Target, a DUF4325 domain-containing protein from an unclassified Sulfurospirillum (possibly a single domain of it): MFTIELKEFKPLTSHQIGIKIKDMVKSQLEQNDDLVILNFDGVDVCTDSFMQQLTTILSHEITFDTFRKRIKFTNLNDFLKDLVKSKLFSASKQVA

Starting nanobody, numbered sequentially along the chain: QVQLVESGGGSVQAGGSLRLSCAASGRTSSIDSMAWFRQAPGKERENVAVILVRSGSTYYAESVKGRFTISRDNAKNTVYLQMNSLKPEDTAVYYCAAIDDDGPFVAFASDYNYWGQGTQVTVSS

Folding the sequences together gives this model.
Amino acid sequence: MFTIELKEFKPLTSHQIGIKIKDMVKSQLEQNDDLVILNFDGVDVCTDSFMQQLTTILSHEITFDTFRKRIKFTNLNDFLKDLVKSKLFSASKQVA
Amino acid sequence: QVQLVESGGGSVQAGGSLRLSCAASGRTSSIDSMAWFRQAPGKERENVAVILVRSGSTYYAESVKGRFTISRDNAKNTVYLQMNSLKPEDTAVYYCAAIDDDGPFVAFASDYNYWGQGTQVTVSS
Repeated sequence: MFTIELKEFKPLTSHQIGIKIKDMVKSQLEQNDDLVILNFDGVDVCTDSFMQQLTTILSHEITFDTFRKRIKFTNLNDFLKDLVKSKLFSASKQVA
Repeated sequence: QVQLVESGGGSVQAGGSLRLSCAASGRTSSIDSMAWFRQAPGKERENVAVILVRSGSTYYAESVKGRFTISRDNAKNTVYLQMNSLKPEDTAVYYCAAIDDDGPFVAFASDYNYWGQGTQVTVSS
């Protein structure tokens, strides 16, 4: 397992920080077959533009199949859980 | 384990309404999300509507948005699908489904652990 501690990148307020972390995830996926864990411990909020990079955009860039197999979100609060589910539901309806 | 039983299907003229019910029993406290799927003959099973149990948030397929409403009665462990302005293309077997894990995916049939037997909805022109 490889864990990215998102609290180390606060504030999570822009698509630019989202792109940085997305690129870290993609780089890690190329190194081995480990799960990549996005750990939201210590994160209460983030912007929509940040989360879109880690959900909608990332899932399109690596495919939904890879995303489902290789990416895990942990320690999301209830608001962020709904945000992630909403983003991935919408993204799944867009044709690749 | 969780058991799901659908009811309320039937035949209706185009423009009509139906209300489907899905009663959940068993270990219902573990349910994270519930959904309605439908399958027309010769087609893949498709997601129609989702409700998140904890927050009450809902999501809809574009083809039913504004016409269908998913809702839940927590006291009865029952999920409903109110279907208004029905069209012949809504004709399908409707399935209730549930997820008992906290994963981020709720859109695909493969995300759902528990399924009902299905109820037929037929909309004639």

The target site is mostly helical. Its hydrophobic residues include Phe64, Phe67, Val84, Leu88 and Phe89, and its charged residues include Asp65, Arg68, Asp78, Lys81, Asp82 and Lys85. The nanobody meets it mainly through CDR2 and CDR3, with one salt bridge from CDR1.

All structures and binding outcomes here are computer predictions, not measurements. Each mutant is built on and compared with the template, meaning the best design so far. Substitutions are always in the binder.

## Mutant 1: A107V

Problem: Ala107 in CDR3 packs against the target's Phe89. Does A107V weaken predicted binding?

Solution: Yes, it does. Valine keeps that contact and reaches the target's Ser92, while binder Pro104 gains the target's Phe73. The added contacts do not explain the loss, though a branched side chain may crowd the loop. The template stays.

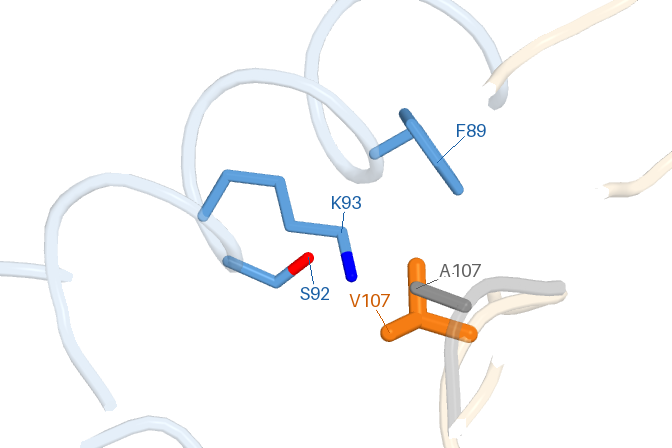
A107V beside target Phe89, Ser92 and Lys93, with the old side chain gray, the new one orange and target residues blue. The close-ups each come from a single predicted structure, whose polar contacts are dashed; the description keeps to bonds found in a majority of the models.

## Mutant 2: A107G

Problem: A107G removes the methyl group resting on the target's Phe89. Is predicted binding stronger or weaker?

Solution: Neither; about equal. Glycine gives up the packing but makes a backbone hydrogen bond to the target's Lys93, which may compensate. The template keeps alanine.

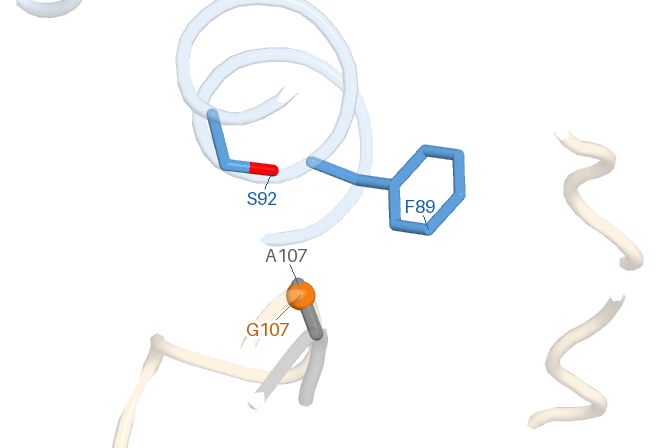
A107G with target Phe89 and Ser92.

## Mutant 3: S110E

Problem: Ser110 in CDR3 grazes the target's Arg68. What is the predicted effect of S110E on binding?

Solution: Neutral. Glutamate forms a salt bridge with that arginine, but the pairing may only just repay the cost of shedding water. The template is unchanged.

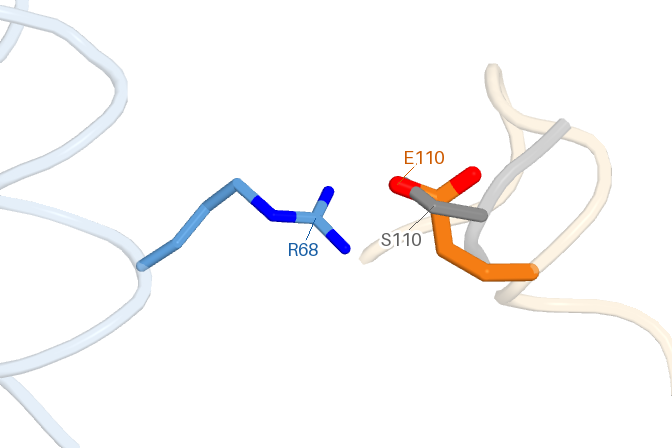
S110E with target Arg68.

## Mutant 4: V106Y

Problem: Val106 in CDR3 lightly brushes the target's Lys85 and Phe89. Is V106Y expected to weaken binding?

Solution: Yes, greatly. The mutant has no reliably modelled binding pose, so its contacts cannot be read. Tyrosine may simply be too large for the space, and it is dropped.

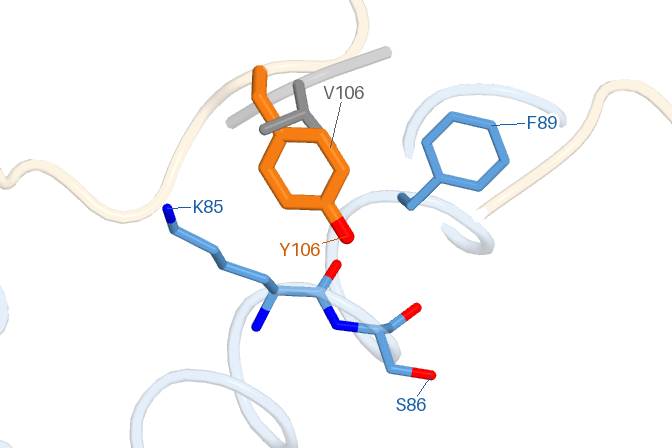
V106Y with target Lys85, Ser86 and Phe89.

## Mutant 5: D32N/S110R

Problem: Asp32 in CDR1 forms a salt bridge with the target's Lys85, and Ser110 skims the target's Arg68. Is D32N/S110R predicted to bind more strongly or more weakly?

Solution: Neither; about the same. Asn32 holds no steady contact. Arg110 pairs with the target's Asp65 and packs against Arg68 despite their like charges. The substitutions may offset each other, or both may matter little. This pair is not adopted.

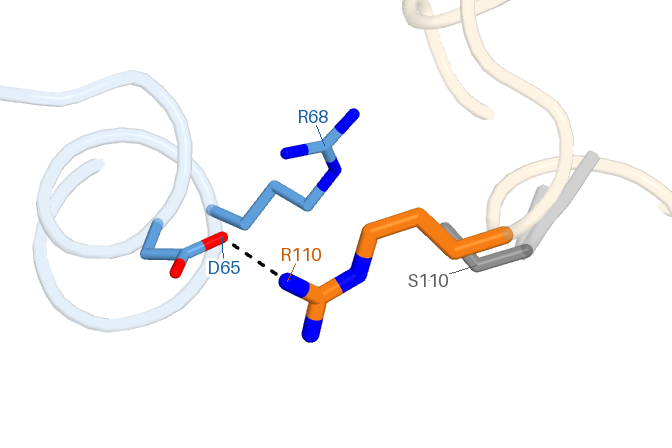
S110R with target Asp65 and Arg68.

## Mutant 6: P104V/S110R

Problem: Pro104 in CDR3 rests on the target's Leu88, and Ser110 hardly meets the target's Arg68. How does P104V/S110R affect predicted binding?

Solution: Positively. Val104 packs on both Val84 and Leu88 of the target, and Arg110 again contacts Asp65 and Arg68. Fuller hydrophobic packing is a plausible cause, but this mutant alone cannot divide the credit. It becomes the template.

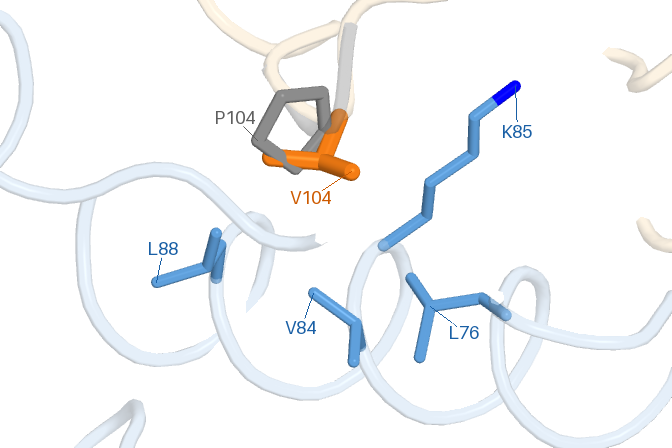
P104V with target Leu76, Val84, Lys85 and Leu88.

## Mutant 7: D102S/V104T

Problem: In this template, Asp102 in CDR3 only grazes the target's Lys81, while Val104 packs on the target's Val84 and Leu88. Does D102S/V104T weaken predicted binding?

Solution: Yes, by a large margin. Ser102 still just brushes the lysine, and Thr104 packs on the target's Phe73 and Val84 but loses Leu88. A hydroxyl in a hydrophobic patch, the lost negative charge or both could be responsible. The template stays.

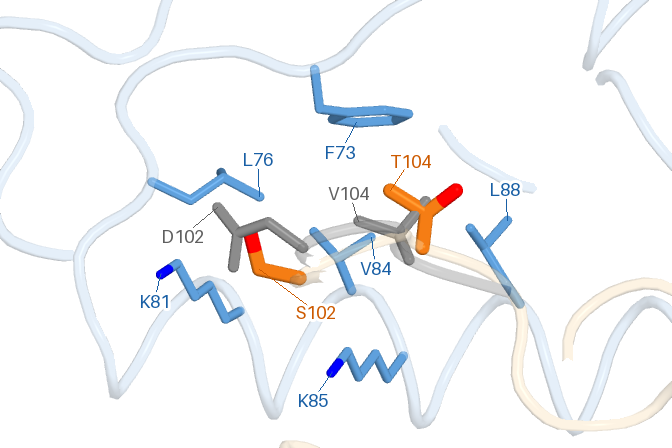
D102S/V104T with target Phe73, Leu76, Lys81, Val84, Lys85 and Leu88.

## Mutant 8: V106I

Problem: Val106 now packs against the target's Lys85. Which word fits the predicted binding of V106I, stronger or weaker?

Solution: Stronger. Isoleucine keeps that contact and adds the target's Phe89. Binder Arg54 gains packing on the target's Asp78, although binder Ser57 and Tyr59 lose hydrogen bonds to the target's Asp82. One extra carbon probably fills a gap too small for tyrosine. This mutant is the new template.

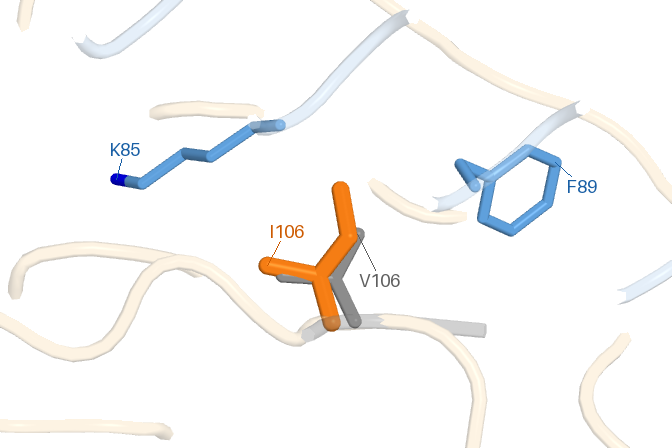
V106I with target Lys85 and Phe89.

## Mutant 9: D32L/S57F

Problem: Asp32 pairs with the target's Lys85, and Ser57 in CDR2 lies at the edge of contact with the target's Asp82. What does D32L/S57F do to predicted binding?

Solution: Weakens it. Leu32 finds no steady partner, and Phe57 packs against the target's aspartate. Either the lost salt bridge or a nonpolar ring beside a carboxylate could be costly. Neither substitution is kept.

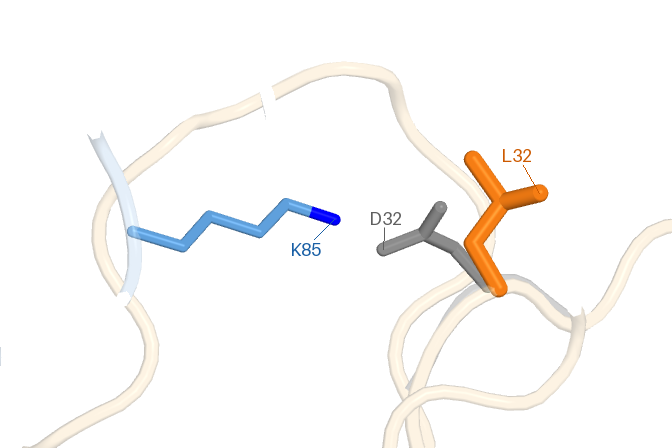
D32L with target Lys85.

## Mutant 10: S55I

Problem: Ser55 in CDR2 hydrogen-bonds to the target's Asp82. Is S55I predicted to weaken binding?

Solution: Yes. Isoleucine packs on the target's Phe79 and Asp82 but cannot make the hydrogen bond. Binder Ser33 gains one to the target's Lys85, while binder Phe108 and Arg110 lose the target's Phe64 and Asp65, respectively. The extra bulk may shift the whole nanobody. Serine stays.

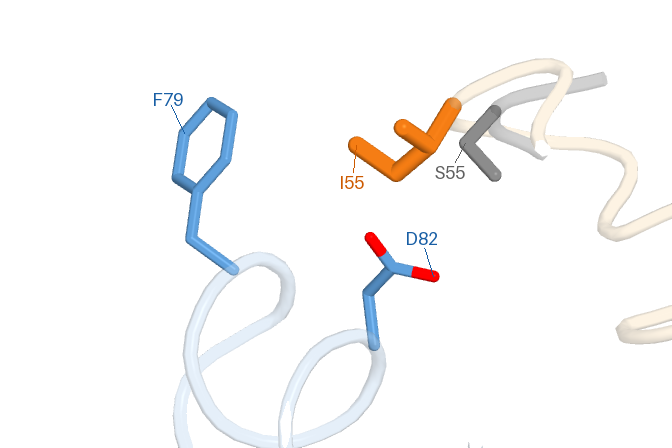
S55I with target Phe79 and Asp82.

## Mutant 11: R110S

Problem: Arg110 forms a salt bridge with the target's Asp65 and lies against the target's Arg68. With R110S, is predicted binding stronger or weaker?

Solution: Neither; roughly equal. Serine hydrogen-bonds to that arginine, and binder Phe108 now packs on it too. Since Arg110 appears dispensable, P104V probably supplied the gain in mutant 6. The template nevertheless retains arginine.

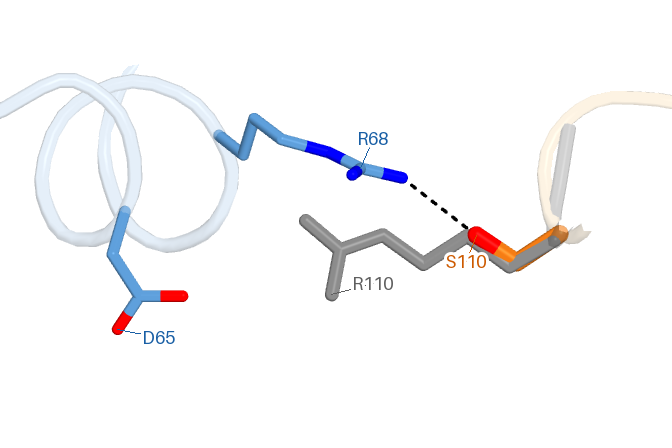
R110S with target Asp65 and Arg68.

## Mutant 12: S55D

Problem: S55D replaces the hydroxyl that bonds to the target's Asp82 with a carboxylate. What is the expected effect on binding?

Solution: Negative. The hydrogen bond disappears, and two like charges sit close together, probably repelling each other. The template is unchanged.

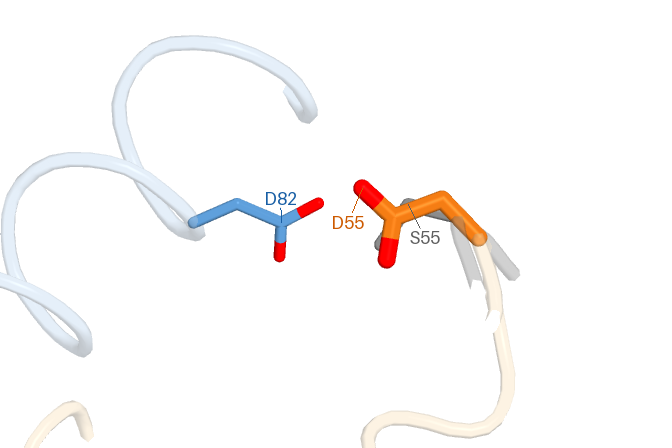
S55D with target Asp82.

## Mutant 13: Y59F

Problem: Tyr59 in CDR2 packs against the target's Ser86 and Phe89. Does Y59F weaken predicted binding?

Solution: No, it looks unaffected. Phenylalanine keeps both contacts, suggesting that the hydroxyl adds little to what the ring provides. Tyrosine remains in the template.

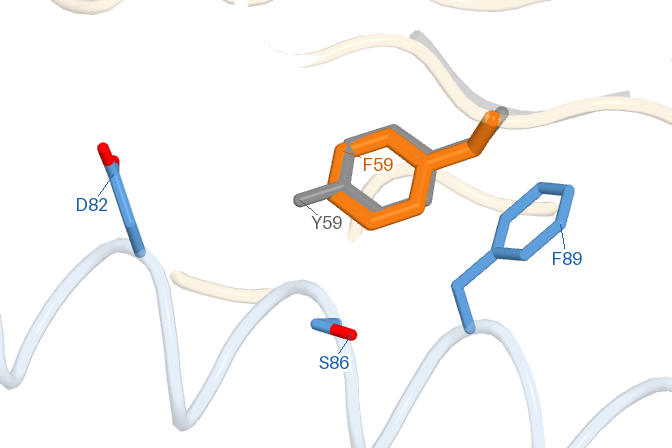
Y59F with target Asp82, Ser86 and Phe89.

## Mutant 14: G103R

Problem: Gly103 in CDR3 makes only glancing contact with the target's Lys85. Is G103R modelled as a stronger or a weaker binder?

Solution: Weaker. Arginine also hardly meets the lysine, and binder Phe108 loses its packing on the target's Phe64. The local contacts explain little; the loop may need glycine's flexibility, or the nearby positive charge may be unwelcome. Glycine stays.

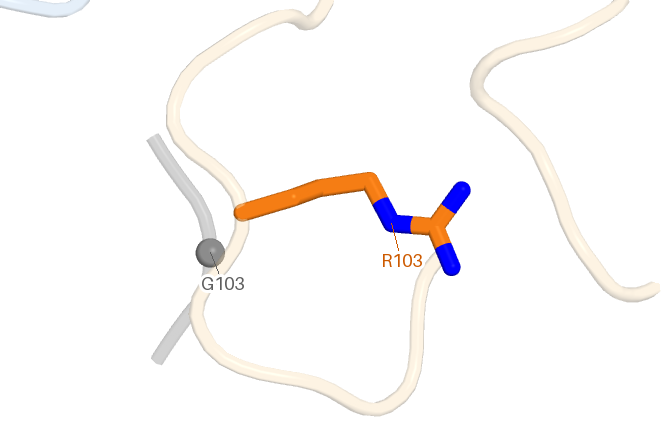
G103R, with no target residue close enough to be drawn.

## Mutant 15: S55T/D102E

Problem: Ser55 hydrogen-bonds to the target's Asp82, and Asp102 forms a salt bridge with the target's Lys81 in this template. What is the predicted effect of S55T/D102E?

Solution: Negative. Thr55 keeps the hydrogen bond and adds packing on the same aspartate, while Glu102 has no steady contact. Glutamate may be too long to hold the salt bridge, but a cost from threonine's methyl group cannot be excluded. The template stands.

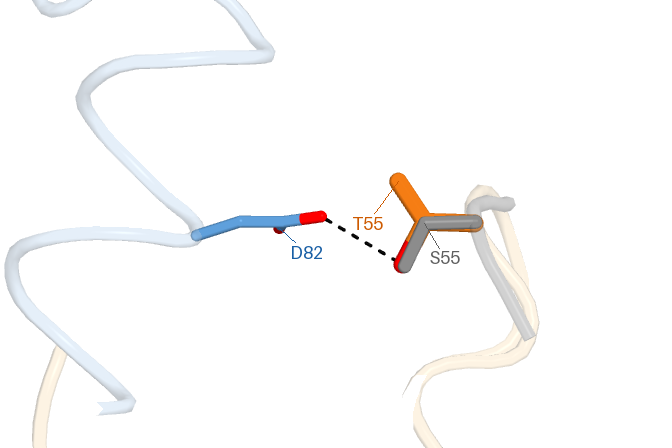
S55T with target Asp82.

## Mutant 16: S57H/V104W

Problem: Ser57 brushes the target's Asp82, and Val104 sits on the target's Val84 and Leu88. Is S57H/V104W expected to weaken binding?

Solution: Yes, it is. His57 remains marginal. Trp104 spreads across the target's Phe73, Leu76, Lys81, Val84 and Lys85 but leaves Leu88, and binder Asp102 loses its salt bridge to Lys81. The large ring may displace useful contacts, though histidine's share is unknown. The template stays.

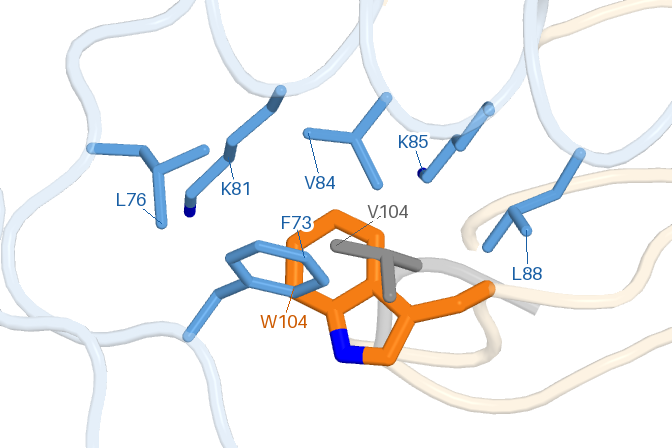
V104W with target Phe73, Leu76, Lys81, Val84, Lys85 and Leu88.

## The resulting design

The best design is mutant 8, carrying P104V/V106I/S110R. Its interface is modelled with confidence, and its predicted binding is far better than that of the starting nanobody.

Final sequence: QVQLVESGGGSVQAGGSLRLSCAASGRTSSIDSMAWFRQAPGKERENVAVILVRSGSTYYAESVKGRFTISRDNAKNTVYLQMNSLKPEDTAVYYCAAIDDDGVFIAFARDYNYWGQGTQVTVSS

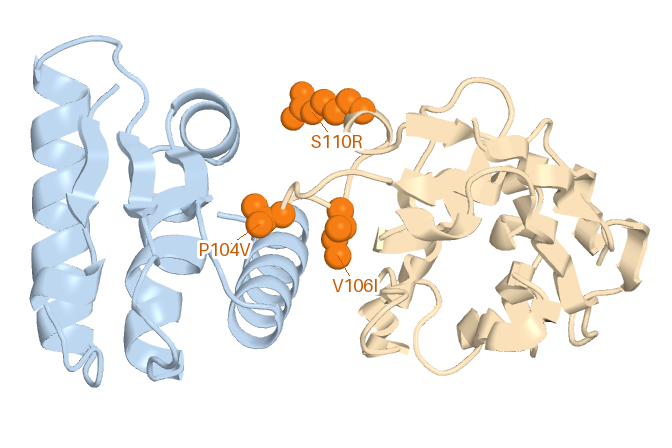
The whole final complex, with the target pale blue, the binder pale orange and the side chains that differ from the start shown as orange spheres.

## What this target wants

The predictions favor closely fitted hydrophobic side chains in CDR3: valine at binder position 104 against the target's Val84 and Leu88, isoleucine at 106 against its Lys85 and Phe89, and a small residue at 107. Binder Phe105 and Phe108, never substituted, cover the target's Phe64 region. At binder position 59, either tyrosine or phenylalanine serves against the target's Phe89.

Around this core, they favor keeping a small hydrogen-bond donor at binder position 55 for the target's Asp82. The final model also pairs binder Asp32, Arg54, Asp102 and Asp111 with the target's Lys85, Asp78, Lys81 and Arg68, respectively, though none of these bridges is tested alone. Binder position 110 accepts serine or either charge.

The predictions argue against tyrosine at 106, valine at 107, arginine at 103, and isoleucine or aspartate at 55. Threonine and tryptophan at 104 are also suspect, on the evidence of double mutants only. Extra contacts on this surface appear to help only when the side chain suits the space and its chemistry.